# A nanobody against a DivIVA domain-containing protein

Our target was a DivIVA domain-containing protein from the Streptomycetaceae, possibly just one domain of it. The site comprised a helix near its C-terminus and the loops on either side.

Here is the target: MVTSSEFRGFDVVRRGYERTQVDRYLRALSQTDAAVPAPAFDVAWRGYDRAQVDARVAELLGNRSTSG

And here is the starting nanobody: QVQLVESGGGLVQAGGSLRLSCTASGYTFRPVYEAWYRQAPGKERELVAAIYKGGNTAYADSVKGRFTISRDNTKNTVSLQMDSLKPEDTAVYYCNAIYYDSRTKRLQHFWGQGTQVTVSS

Predicted structure:
């Protein structure tokens, strides 16, 4: 019944992006104005849902520095 | 299919300028990320400059104040203006673009073939 409306995570699935790589990349995007390289994530057993990650990364790259 | 075509490389004396261009062909909207990378012989590829869909730019410390990345949305072209060139800037320069494909809900990555920039002393 309860949904996570304040902060959403990514679903963990059998073939998803390696979670530490995703977490590290998203942290870098949020913590620096320096040039950040294109994302590159390995697929791992029990990783983050790739579509969910790709959508979030697209949002963050598209809106970079707008929330300051 | 998106294809990136780079141009503008060449030989230039130290202190000179070059302008690199990268034009996307094929059906595309706007990429969420475009960047220039470079790779010198015996070195790893390094990020030089990036431009985000919102228009913000970022640069490697080694090129700040000398290089300027910009985008012409009407021509689907991203450019790198390189001023005050140094021999250390000698490298193959690669264009990179990332698109979000809302139909597949996936990021799509594309790279150009590379263009040689040689700065003579």
């Amino acid at each position: 019944m309860v949904t996570s409306s304040e902060f959403r995570g990514f679903d963990v699935v059998r073939r998803g992006y390696e979670r530490t790589q995703v977490d590290r990349y998203l942290r870098a995007l949020s913590q620096t104005d320096a040039a950040v390289p294109a994302p590159a994530f390995d697929v791992a057993w029990r990783g983050y849902d790739r579509a969910q990650v790709d959508a979030r990364v697209a949002e963050l790259l598209g809106n970079r520095s707008t929330s300051g | 299919q998106v294809q990136l075509v780079e141009s503008g490389g060449g030989l230039v004396q130290a202190g000179g300028s070059l302008r690199l261009s990268c034009t996307a062909s094929g059906y595309t909207f706007r990429p969420v990320y475009e960047a220039w990378y470079r790779q010198a012989p015996g070195k790893e590829r390094e990020l030089v400059a990036a431009i985000y869909k919102g228009g913000n730019t970022a640069y490697a410390d080694s090129v700040k104040g000398r290089f300027t990345i910009s985008r012409d949305n009407t021509k689907n072209t991203v450019s790198l203006q390189m001023d005050s060139l140094k021999p250390e800037d000698t490298a193959v320069y690669y264009c990179n673009a990332i698109y979000y494909d809302s139909r597949t809900k996936r990021l799509q990555h594309f790279w150009g073939q590379g263009t040689q920039v040689t700065v003579s002393s």

The structures and outcomes you will meet were computed, so treat them as likely but unverified predictions. Numbering runs sequentially along each chain, with no antibody scheme.

At the start, the binder's CDR3 lay along the helix, and CDR2 met the helix's end and the tail beyond. CDR1 and the framework helped cover the target's loop from Ala35 to Pro39. Each mutant was made from, and compared with, the best design so far, which I'll call the baseline.

## The helix and its end

We began with two binder edits, Val32 to Ile in CDR1 and Leu107 to Trp in CDR3. Val32 had rested on the target's Leu61. Leu107 had lain against the target's Asp54, Val57 and Ala58, its backbone hydrogen-bonded to Asp54. The pair was predicted to render the binder far less potent than the baseline. No reliable pose emerged. Both edits added bulk against the helix, so crowding was plausible, but this mutant could not separate them.

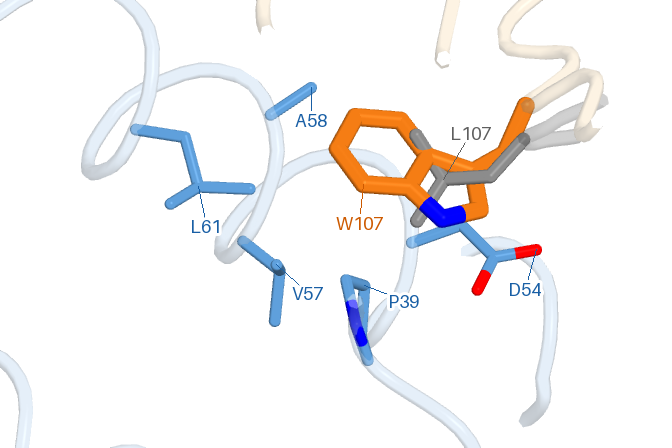
Leu107 to Trp near the target's Asp54, Val57, Ala58 and Leu61, with the old side chain gray, the new one orange and target residues blue. Each close-up shows one of several predicted models, with close polar atoms joined by dashes; a bond that most other predictions lack is treated as absent in the text.

At those same helix contacts, the next mutant changed the binder's Val32 to Pro and Leu107 to Tyr. As far as predicted binding went, this was highly detrimental. The binder found no dependable placement. Proline may have distorted CDR1, or the tyrosine ring may have fitted poorly on the helix.

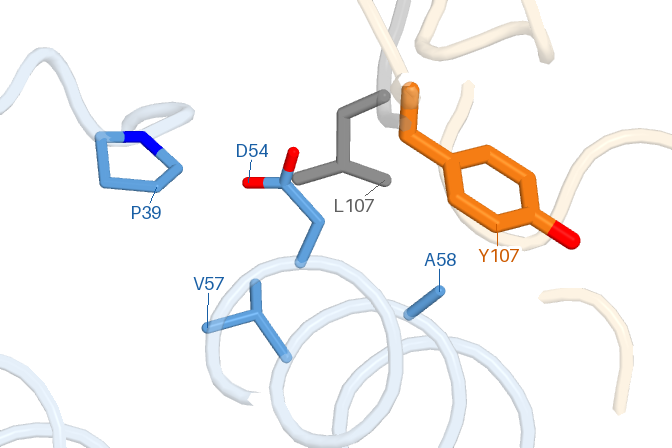
Leu107 to Tyr beside the target's Pro39, Asp54, Val57 and Ala58.

Then came the binder's Gly54 to Asn in CDR2, where glycine had only grazed the target's Gly62. The sequence containing this edit was predicted to bind more tightly, and it became the baseline. Asn54 nestled against the target's Gly62 and Asn63, made a backbone-to-backbone hydrogen bond with Gly62, and bonded to the backbone of Asn63 and Arg64.

Nearby, the binder's Tyr52 traded its hydrogen bond with the target's Val36 backbone for one with Arg64, while the binder's Asn56 and Thr57 reached the target's Thr66. A helix end exposes unpaired backbone groups, and a small amide probably suited them.

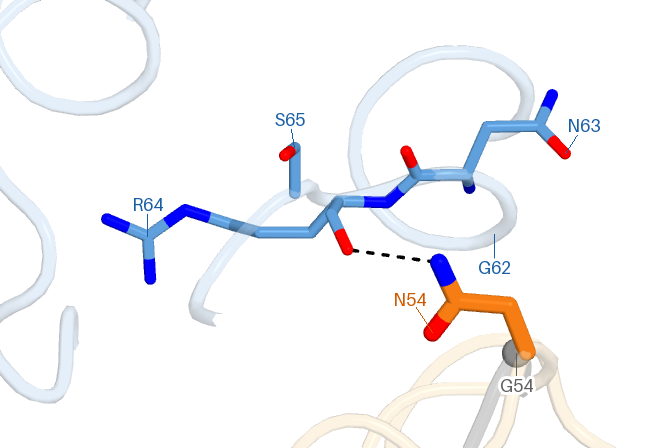
Gly54 to Asn with the target's Gly62, Asn63, Arg64 and Ser65.

Next we had the binder's Leu107 to Trp alone, the leucine still lying on the target's Asp54, Val57 and Ala58. When this edit was introduced into the baseline, predicted binding was greatly weakened. The complex had no convincing arrangement. So tryptophan was enough by itself, probably because its double ring overfilled the space.

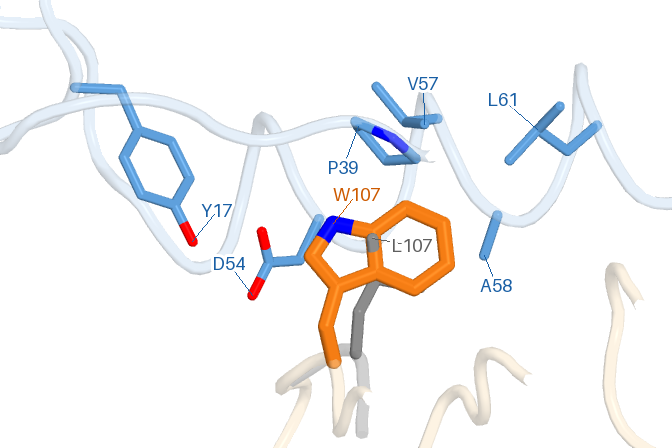
Leu107 to Trp among the target's Tyr17, Pro39, Asp54, Val57, Ala58 and Leu61.

## The flanks at CDR2 and CDR3

Over in CDR2, the binder's Ala58 to Arg replaced a methyl group that sat on the target's Ala35. This was predicted to render the binder far less potent, and its position became uncertain. I would infer that arginine was too long here, or that its charge was unwelcome near the target's Arg64.

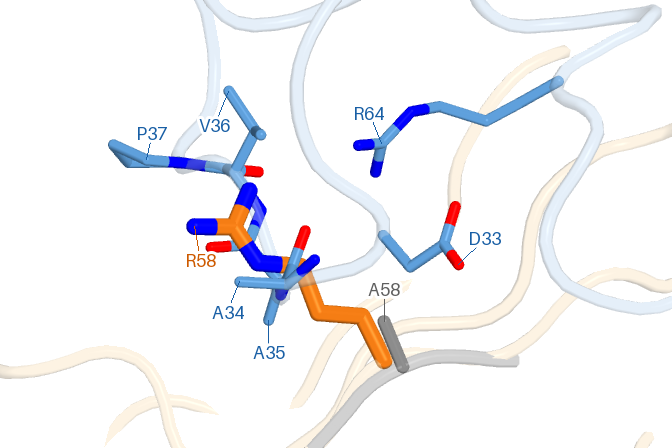
Ala58 to Arg, overlaid on the baseline pose, near the target's Ala34, Ala35, Val36 and Arg64.

Another mutant combined the binder's Tyr59 to Arg with Leu107 to Ile. Tyr59 had just brushed the target's Ala35, and Leu107 had its familiar seat on the helix. For predicted binding, the combination was detrimental. Arg59 remained peripheral. Ile107 kept the contacts with the target's Asp54 and Val57 but lost Ala58, although the binder's His109 gained a hydrogen bond to the target's Pro39 backbone. Isoleucine's earlier branch may have covered the helix less well, but neither edit was isolated.

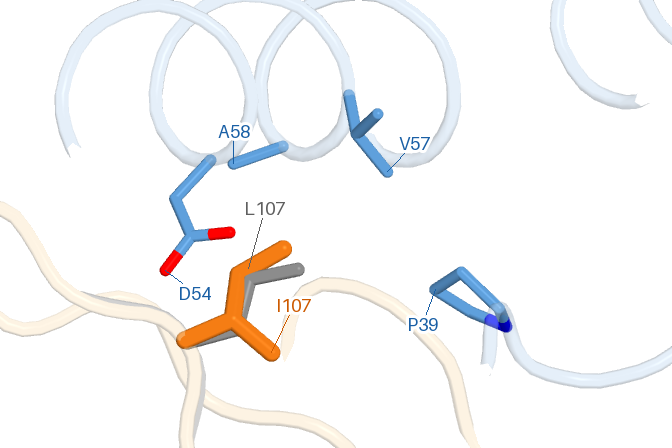
Leu107 to Ile against the target's Pro39, Asp54, Val57 and Ala58.

Now consider a charge reversal, the binder's Arg106 to Asp. This arginine sat close to the like-charged Arg50 of the target, and in the starting design it had formed a salt bridge with the target's Asp54. The sequence containing the edit was predicted to bind far more loosely, with no trustworthy pose. Any relief near Arg50 was perhaps outweighed by bringing a negative charge toward Asp54.

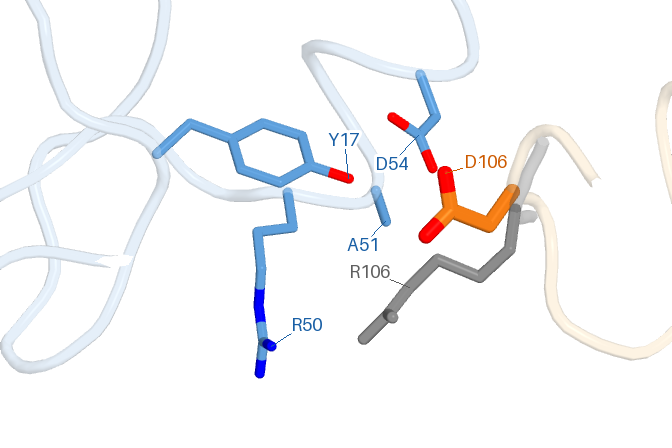
Arg106 to Asp, overlaid on the baseline pose, with the target's Tyr17, Arg50, Ala51 and Asp54.

## The target's proline-containing loop and its tail

The following mutant paired the binder's Tyr33 to Gln with His109 to Phe. Tyr33 had hydrogen-bonded to the backbone of the target's Val36 and Ala38 and leaned on Ala38 and Leu61. His109 had touched the target's Pro39. When these edits were introduced, predicted binding improved, and both entered the baseline.

Gln33 made only glancing contact with the target's Leu61. Phe109 covered the target's Ala38 as well as Pro39, while the binder's Ile98 let go of Pro39. A nonpolar ring plausibly suited that alanine and proline surface, but we cannot credit either edit alone, and the contacts did not explain why losing the tyrosine's hydrogen bonds was tolerated.

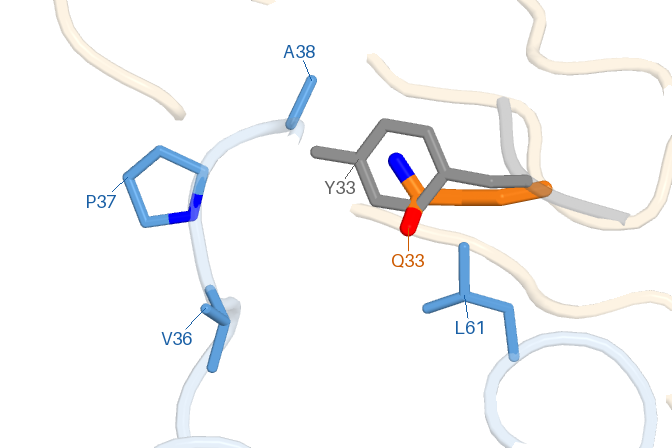
Tyr33 to Gln near the target's Val36, Pro37, Ala38 and Leu61.

Back at the tail, the binder's Asn56 to Ser shortened a residue that hydrogen-bonded to the target's Arg64 backbone and touched Thr66. This was predicted to leave the binder about equally potent, so the baseline stood. Serine kept the hydrogen bond and lost the Thr66 contact, suggesting that the latter contributed little.

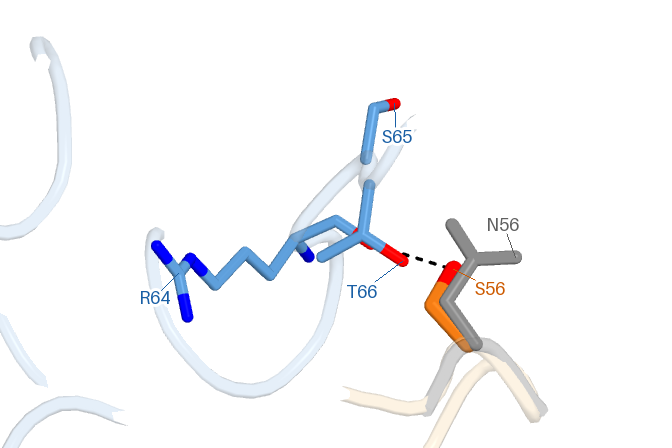
Asn56 to Ser beside the target's Arg64, Ser65 and Thr66.

In CDR3, the binder's Ile98 to Trp enlarged a side chain resting on the target's Ala38. As far as predicted binding went, the edit was severely detrimental. No credible complex remained, probably because the indole could not fit between the target's loop and helix.

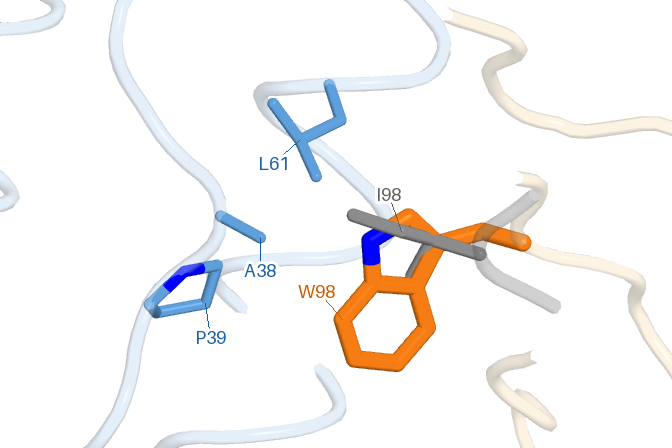
Ile98 to Trp, overlaid on the baseline pose, with the target's Ala38, Pro39 and Leu61.

The binder's Lys53 to Glu reversed the charge of a residue lying against the target's Gly62. This sequence was predicted to bind with about unchanged tightness and was not kept. Glutamate made the same contact, and the binder's Ile98 picked up the target's Leu61. With only a glycine as its partner, the charge apparently mattered little.

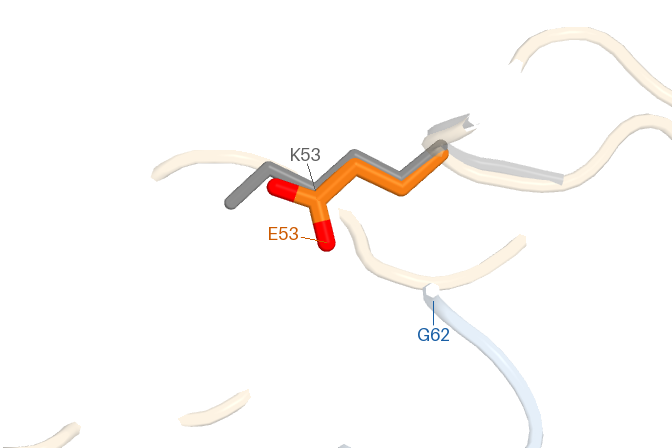
Lys53 to Glu next to the target's Gly62.

Then we had the binder's Ile98 to Leu, an isomer swap at the contact with the target's Ala38. When it was introduced, predicted binding was weakened. Leucine lost Ala38 and scarcely reached the target's Leu61. Since the size stayed the same, the position of the branch seemed to matter.

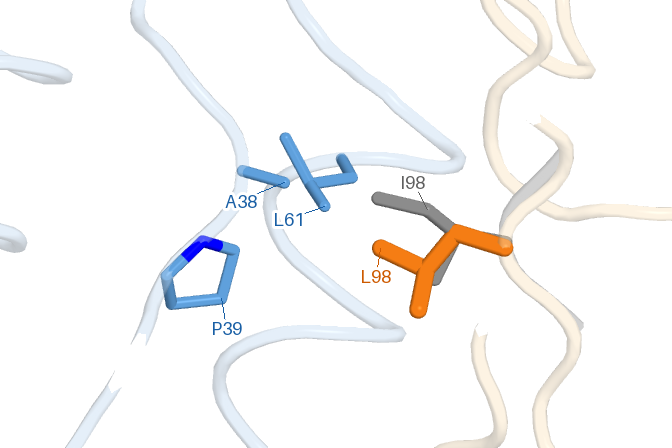
Ile98 to Leu near the target's Ala38, Pro39 and Leu61.

## The helix face and the CDR2 surface

The binder's Tyr100 to Asp replaced a ring spread over the target's Asp54, Ala55 and Ala58. This was predicted to render the binder far less potent, and no pose could be assigned with confidence. The edit probably uncovered the alanines while setting a carboxylate beside the target's own.

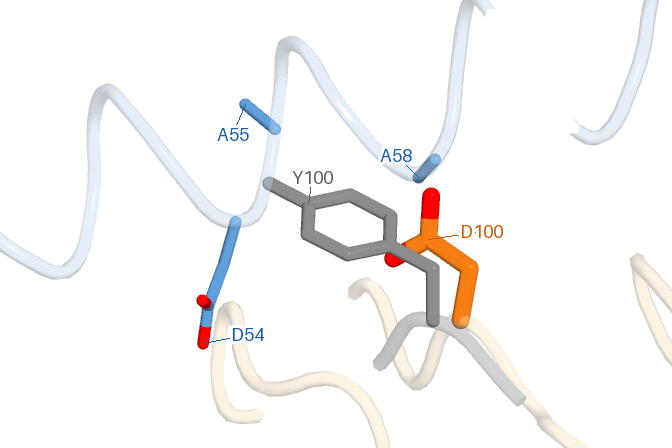
Tyr100 to Asp, overlaid on the baseline pose, facing the target's Asp54, Ala55 and Ala58.

Next came the binder's Tyr52 to Phe together with Ile98 to Arg. Tyr52 had packed against the target's Leu61 and Arg64 and hydrogen-bonded to Arg64, while Ile98 had sat on the target's Ala38. For predicted binding, the pair was very detrimental, leaving the placement unresolved. A long, charged residue at 98 was a reasonable suspect, given how that position had behaved, but the missing hydroxyl could also have contributed.

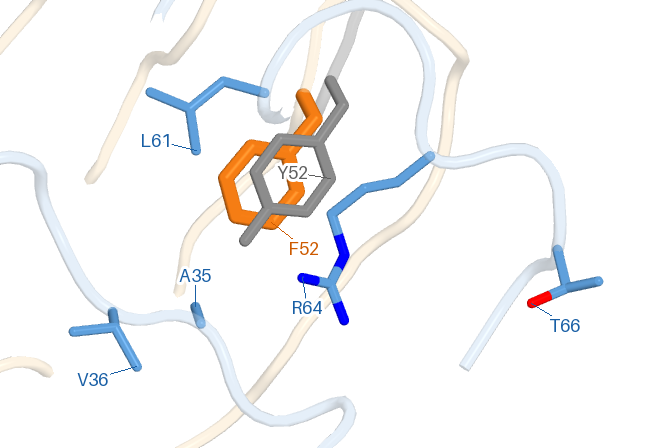
Tyr52 to Phe among the target's Ala35, Val36, Leu61, Arg64 and Thr66.

With the binder's Leu107 to His, we returned to the contact with the target's Asp54, Val57 and Ala58. The sequence containing this edit was predicted to bind much more loosely and gave no reliable pose. Histidine is far smaller than tryptophan, so the patch seemed to need leucine's shape and nonpolar character as well as modest size.

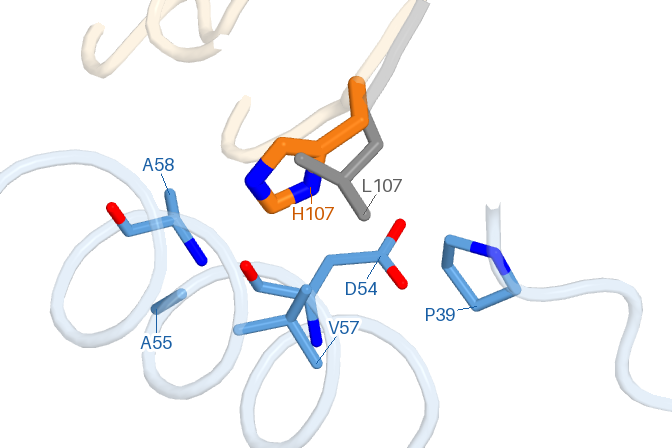
Leu107 to His, overlaid on the baseline pose, near the target's Asp54, Ala55, Val57 and Ala58.

The binder's Tyr59 to Val trimmed a residue that skimmed the target's Ala34 and Ala35. When it was introduced, predicted binding was essentially unchanged, and the baseline stayed. Valine made no consistent contact, which suggested that this side chain lay outside the working interface.

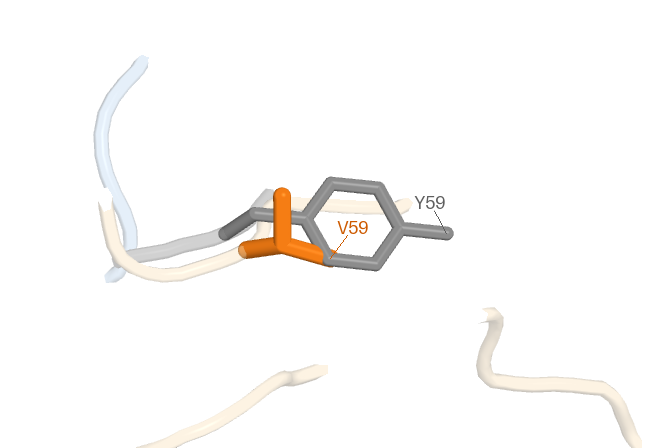
Tyr59 to Val, with no target residue close enough to be drawn.

Next door, the binder's Ala58 to Asn altered a residue that by now rested on the target's Ala34 and Ala35. This was predicted to render the binder more potent, and the edit was kept. Asn58 retained both contacts and added hydrogen bonds to the target's Thr32 backbone and to Arg64. The binder's Ile98 gained the target's Leu61, while the binder's Thr57 lost its bond to the target's Thr66. A short, neutral amide could apparently link loop and tail where arginine had been too long or too positive.

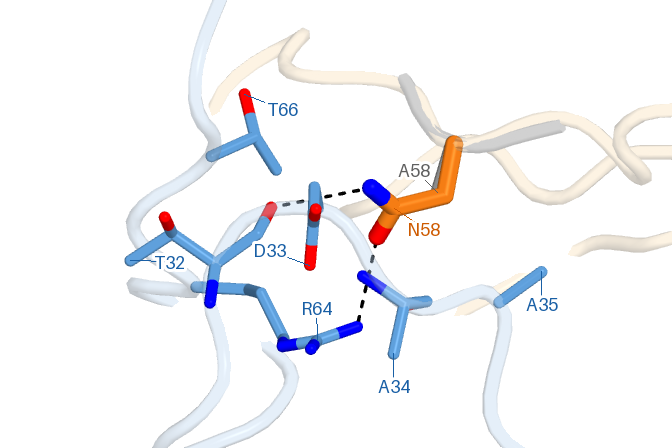
Ala58 to Asn with the target's Thr32, Asp33, Ala34, Ala35, Arg64 and Thr66.

## The whole interface

That mutant was the best overall, carrying Tyr33 to Gln, Gly54 to Asn, Ala58 to Asn and His109 to Phe. It was predicted to bind far better than the starting design, with a confidently modelled interface.

Here is its sequence: QVQLVESGGGLVQAGGSLRLSCTASGYTFRPVQEAWYRQAPGKERELVAAIYKNGNTNYADSVKGRFTISRDNTKNTVSLQMDSLKPEDTAVYYCNAIYYDSRTKRLQFFWGQGTQVTVSS

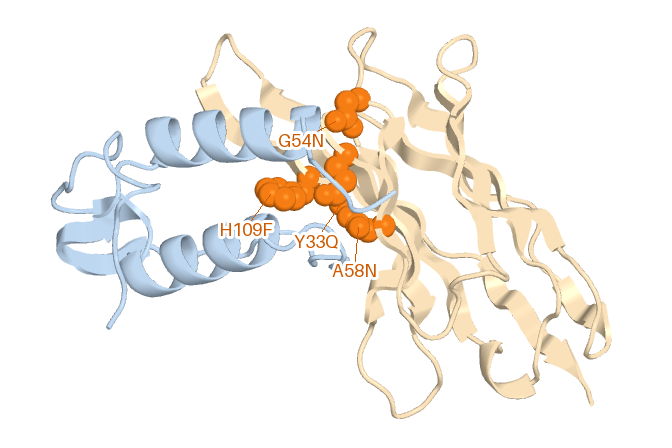
The whole final complex, with the target pale blue, the binder pale orange and side chains that differ from the start as orange spheres.

So what did this target want? Along its helix, the predictions favored the binder's Leu107 on the target's Val57 and Ala58, and the ring of Tyr100 over the target's Ala55 and Ala58. They also favored keeping the binder's Arg106, which in the final model paired with the target's Asp54 and hydrogen-bonded to Tyr17.

Between helix and loop, they favored isoleucine at binder position 98, against the target's Ala38 and Leu61. The binder's Phe109 covered the target's Ala38 and Pro39, though it was only tested alongside Gln33. Framework residues Tyr37 and Leu47 also held that loop but were never varied.

In CDR2, the predictions favored short, neutral hydrogen-bonding side chains: Asn54 for the target's exposed backbone at the helix end, and Asn58 for the target's Thr32 and Arg64, with the binder's Tyr52 alongside. Binder positions 53, 56 and 59 tolerated a substitution each. What the predictions advised against was a ring at binder position 107, extra bulk or shifted branching at 98, arginine at 58, and aspartate at 100 or 106, close to the target's Asp54.